# Design review: a minibinder against Streptococcus phosphomethylpyrimidine kinase

The binder covers a surface of Streptococcus phosphomethylpyrimidine kinase made of strands from both ends of the target sequence and a neighboring helix. The strands offer backbone hydrogen bonds and hydrophobic side chains, while the helix mixes leucines and aromatic rings with charged residues.

Target sequence: MKNNRILALSGNDIFSGGGLSADLATYTLNGLHGFVAVTCLTALTEKGFEVFPTDDTIFQHELDSLRDVLRAFFYTNRRKGVKMIFK

Starting design: DELIIEANAPGGSMSEEQLEALERIFERVSDLIRQVAAEAGVDMEAIEAQLQEDREAFEAFIRRLRAQ

Folding the sequences together gives this model.
């Protein structure tokens, strides 16, 4: 059976073809259902390129939402493992 | 088949503080997987084996980021 779900832990990268928006577009083109936790936002400011990590309380809410995705996965007969990939 | 969790670093070089934040994220996600798998009553030996492979992959990833 094919896994059609993917979880993304990504930041927004405003200058490259990488980052969250590129990942989601790629997932959609390949028939994958992406679930996202945003780890940071990036921007150009007067100080240059800056990274703004997601507020810790908000990030915990994102993790709590991913918990439900994991629960749904583990309760099905078709999927038994979780693998992390780092790009 | 497996559920894939894919993690990206932001562009550009990363500070040591940012790398430490990635390490904390990895640990929090690993703990979440353990918690939910245990609640579901799945084979925890298999889960821990996969998490060990993921840790090795994560450590390689951190080494690559530090080399930039």

The 68-residue binder slots its single strand between the target's strands. Its first helix lies along the target helix, and its second covers target M84 and F86. All structures here are computed, and every change in binding is a prediction rather than a measurement. Each mutant is built on and compared with the incumbent, the best design so far. Swaps always refer to binder residues.

## 1. N8F

N8F, at the end of the binder strand, is predicted to be harmful. The asparagine hydrogen-bonds to target D23, whereas phenylalanine only rests against it, although backbone pairing with target L9 survives. A large nonpolar ring is probably a poor neighbor for that carboxylate.

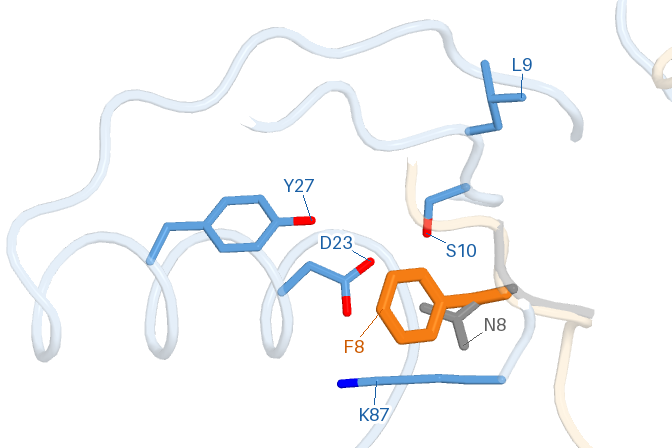
N8F is shown with the old side chain in gray, the new one in orange, and target residues including L9, D23 and K87 in blue. Dashes in these pictures mark polar contacts in a single prediction; the text follows the consensus of the predictions, so the two can differ.

## 2. V36F

With V36F in the first helix, predicted binding is greatly reduced. The valine nestles against target L70, R71 and F74, and the mutant cannot be placed reliably on the target. The ring may be too bulky for the space between the helices.

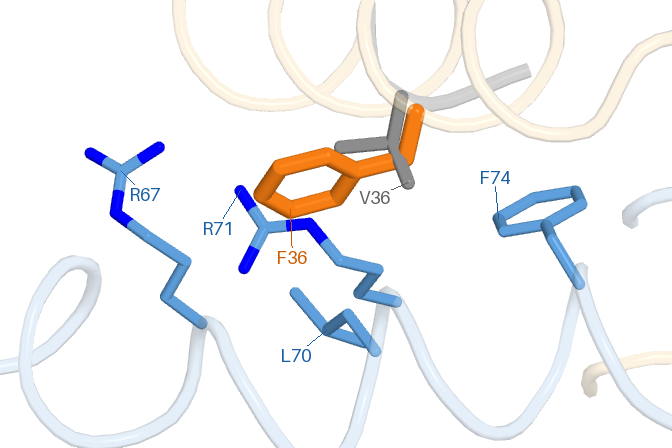
V36F is shown beside target R67, L70, R71 and F74.

## 3. L3H, I33M and A37Y

Together, L3H in the strand and I33M and A37Y in the first helix reduce predicted binding. The original residues cover a largely hydrophobic patch that includes target F73, F74 and V82. The mutant has no dependable pose, so neither the polar histidine nor the reshaped helix face can be singled out.

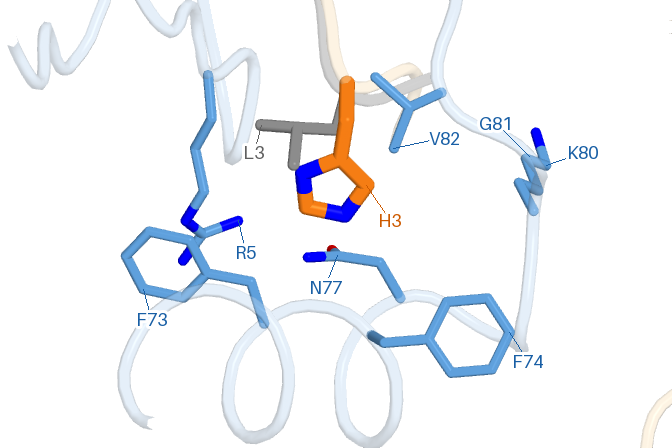
L3H is shown among target residues including R5, F73, F74 and V82.

## 4. I25F

I25F, in the first helix, is predicted to be helpful, and this mutant becomes the incumbent. The isoleucine touches target T39 and F59; phenylalanine keeps both and also reaches target T54 and D56. The broader ring plausibly covers this patch more fully. Binder Q18 also gains a hydrogen bond to the backbone of target V51.

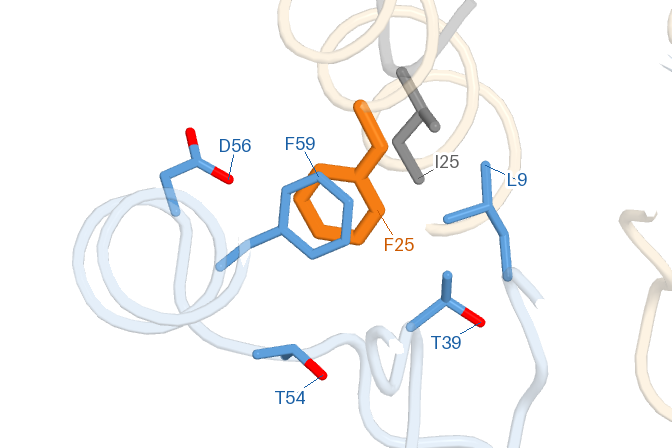
I25F is shown with target L9, T39, T54, D56 and F59.

## 5. E6S

The strand swap E6S reduces predicted binding. Glutamate hydrogen-bonds to target Y27 and forms a salt bridge with target K87, while serine retains only the backbone pairing with target L7 and L9. The longer side chain's interactions appear to outweigh the cost of placing its charge near target D23.

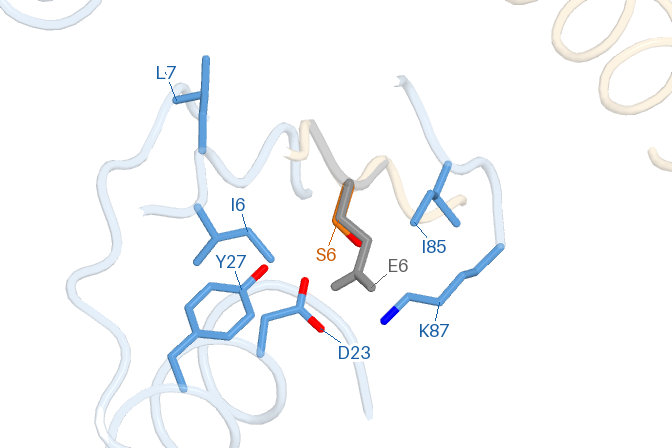
E6S is shown near target residues including D23, Y27 and K87.

## 6. A57D

Predicted binding is essentially unchanged by A57D in the second helix. Aspartate keeps the alanine's contact with target F86 and adds a salt bridge to target K83. That pairing may only repay the cost of stripping water from the charges. The swap is not carried forward.

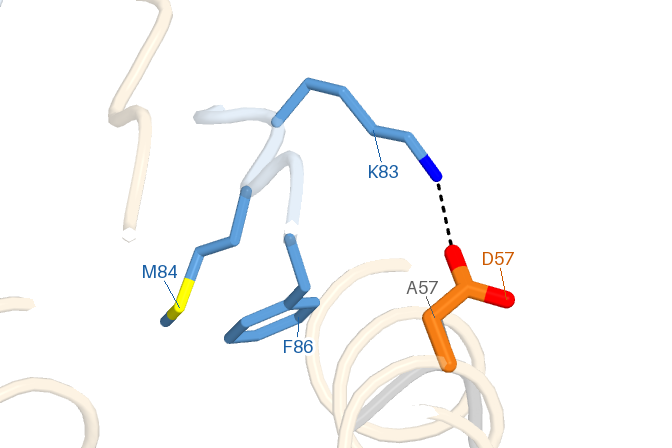
A57D is shown beside target K83, M84 and F86.

## 7. E2R, V42A and D54Y

The combination of E2R, V42A and D54Y is predicted to be harmless, and the incumbent stays. In the strand, arginine gains backbone hydrogen bonds with target N4 and R5 but brings a like charge near target K83. The loop valine's contact with target K80 gives way to an alanine that grazes target R78. In the second helix, tyrosine still lies against target M84 but loses the aspartate's hydrogen bond to its backbone. Gains and losses may cancel.

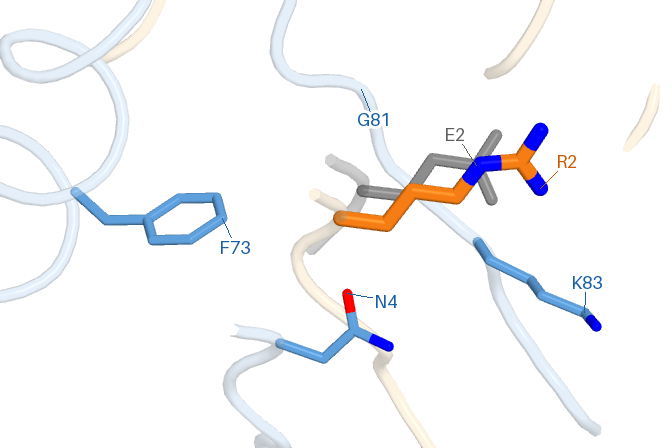
E2R is shown with target N4, F73, G81 and K83.

## 8. V36A

V36A is predicted to be harmful. In the incumbent, this first-helix valine meets target R71 and F74; alanine touches both and target L70 as well, so its partners alone do not explain the result. The smaller side chain may fill the space less well, and binder R24, F25 and R28 lose contacts with target D56 or F59.

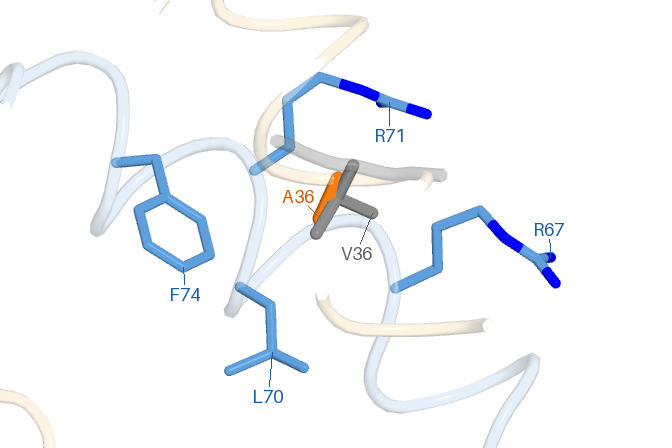
V36A is shown against target R67, L70, R71 and F74.

## 9. F25L, V29I and I33W

Predicted binding is sharply reduced when F25L, V29I and I33W are combined in the first helix. The incumbent's residues form a hydrophobic stripe running from target F59 past L63 to F74 and V82. No trustworthy pose emerges for the mutant. Crowding by tryptophan or isoleucine and loss of the binder's F25 ring are all possible causes.

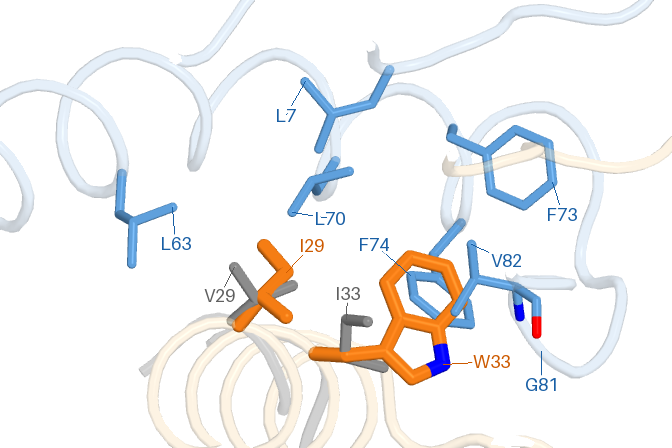
I33W and V29I are shown with target residues including L63, L70, F74 and V82.

## 10. R28Q

R28Q improves predicted binding and joins I25F in the incumbent. This first-helix arginine touches target F59 and hydrogen-bonds to target Q60, whereas glutamine bonds to target R67, farther along the helix. Removing the positive charge plausibly makes that arginine easier to approach. The pose also shifts and strand contacts rearrange, so the benefit may not be purely local.

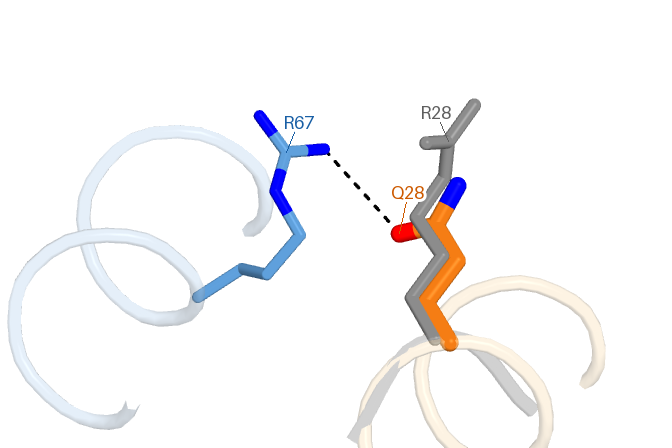
R28Q is shown beside target R67, with the old binder laid onto the new pose.

## 11. I4Q

I4Q, in the strand, leaves predicted binding about the same and is not kept. The isoleucine contacts target R5 and I85 and pairs through its backbone with target N4 and I6. Glutamine retains only the contact with target I85, while binder Q18 gains a bond to the backbone of target T39. The contacts do not clearly explain why the losses cost so little.

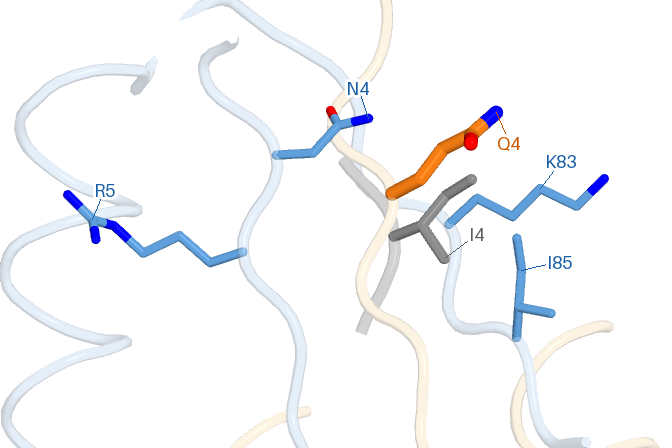
I4Q is shown with target N4, R5, K83 and I85.

## 12. L22D, E39D and A40L

The first-helix swaps L22D, E39D and A40L are predicted to be harmful as a set. Position 22 loses its hydrophobic contact with target L9, and the shorter acid at 39 loses the hydrogen bond to target Y75. Position 40 moves from target R78 to R71 and F74 as the pose shifts. Any of these changes could contribute.

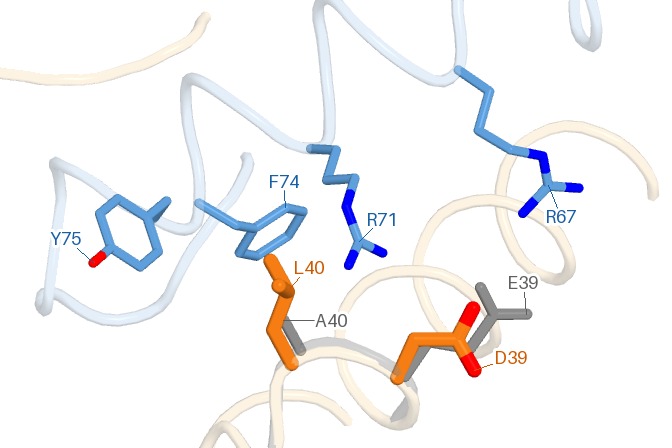
A40L and E39D are shown with target R67, R71, F74 and Y75, with the old binder overlaid on the new pose.

## 13. R64Q

Near the end of the second helix, R64Q is predicted to be harmless. Arginine hydrogen-bonds to the backbone of target K87, while glutamine finds no lasting partner. That peripheral bond seems to contribute little. The incumbent keeps its arginine.

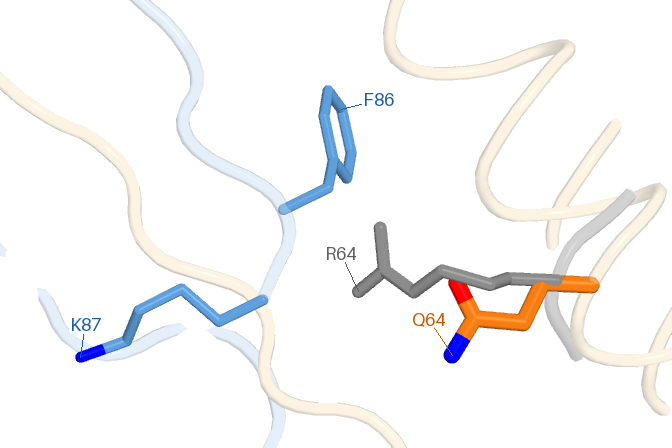
R64Q is shown near target F86 and K87.

## 14. N8Q

With N8Q, predicted binding is effectively unchanged, and the incumbent stands. Glutamine lies against target L7 and K87, giving up the asparagine's hydrogen bond to target D23 and its backbone pairing with target L9. The bond to the carboxylate thus looks dispensable in this pose, suggesting that its loss alone may not explain the N8F result.

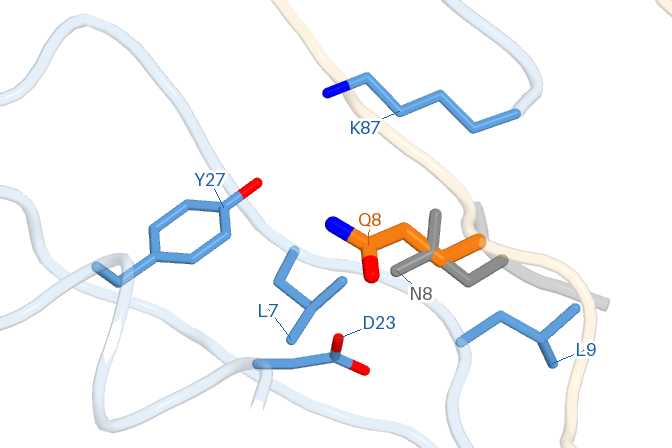
N8Q is shown among target L7, L9, D23, Y27 and K87.

## 15. P10L, Q28E and V36A

Combining P10L, Q28E and V36A is predicted to be helpful, and all three enter the incumbent. In the loop after the strand, proline touches target T39, whereas leucine reaches target G11, N12, D13 and G19. Glutamate at 28 turns the hydrogen bond with target R67 into a salt bridge, despite nearby target D64. Alanine at 36 stays against target Y75 and R78 but loses F74.

No swap can take individual credit. V36A alone reduces predicted binding in mutant 8, so either its companions compensate or the shifted pose suits it better.

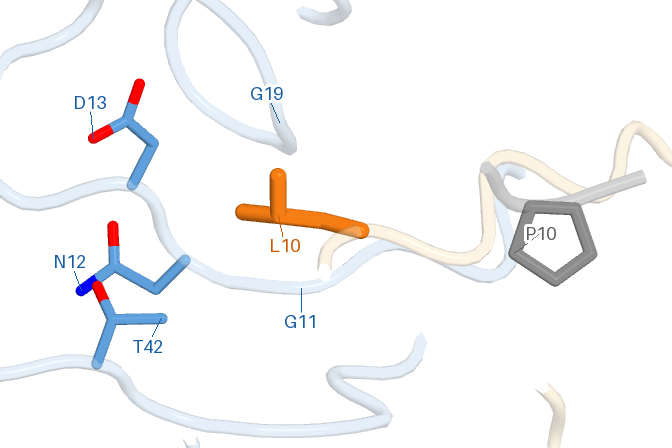
P10L is shown with target G11, N12, D13, G19 and T42, with the old binder superimposed on the new pose.

## 16. G12V

The loop swap G12V is predicted to be very harmful. Glycine has no persistent target partner, while valine touches target C40 and V51, and contacts at the binder's N-terminus rearrange. The added packing does not explain the result. The loop may need a backbone shape that glycine adopts easily and branched valine resists.

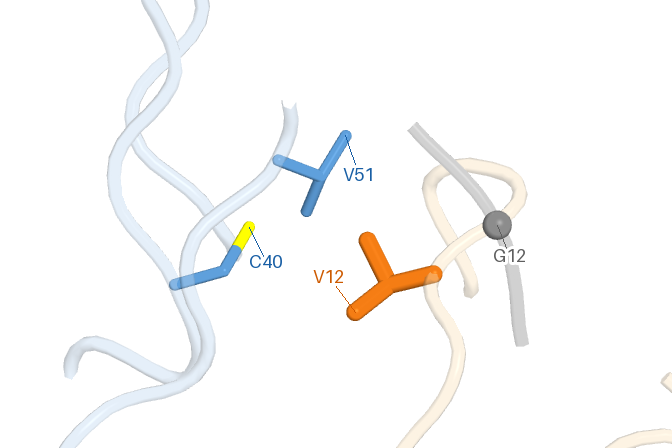
G12V is shown beside target C40 and V51.

## What this target wants from a binder

The best design is mutant 15, which carries P10L, I25F, R28E and V36A relative to the start. Its predicted binding is greatly improved, and its interface is modelled with confidence.

Final design: DELIIEANALGGSMSEEQLEALERFFEEVSDLIRQAAAEAGVDMEAIEAQLQEDREAFEAFIRRLRAQ

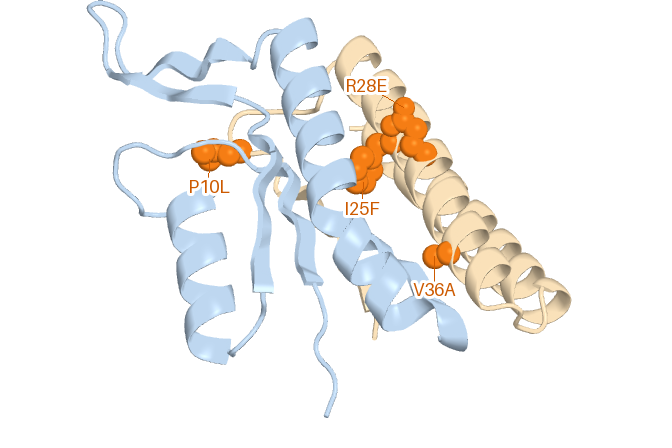
The final complex is shown with the target in pale blue, the binder in pale orange, and side chains that differ from the start as orange spheres.

The predictions favor a binder strand, positions 2 to 8, that pairs with target R5, L7 and L9 on one side and K83, I85 and K87 on the other. Glutamate is preferred to serine at binder position 6, near target Y27 and K87. Position 8 accepts either amide but disfavors phenylalanine.

Hydrophobic helix faces surround that strand. Binder F25, V29, L32 and I33 line the target helix from L63 to F74, while binder F26, F58 and F61 enclose target F86. Single swaps support phenylalanine over isoleucine at 25 and glutamine over arginine at 28, facing target R67. Glutamate at 28 and leucine at 10 are favored only as part of a combination.

The predictions also favor keeping glycine at binder position 12 and a small hydrophobic side chain at 36, where phenylalanine should be avoided. Combined swaps suggest caution with polar residues at 3 and 22 and with replacing isoleucine at 33, without isolating any of them. An extra salt bridge at position 57 brings no predicted gain.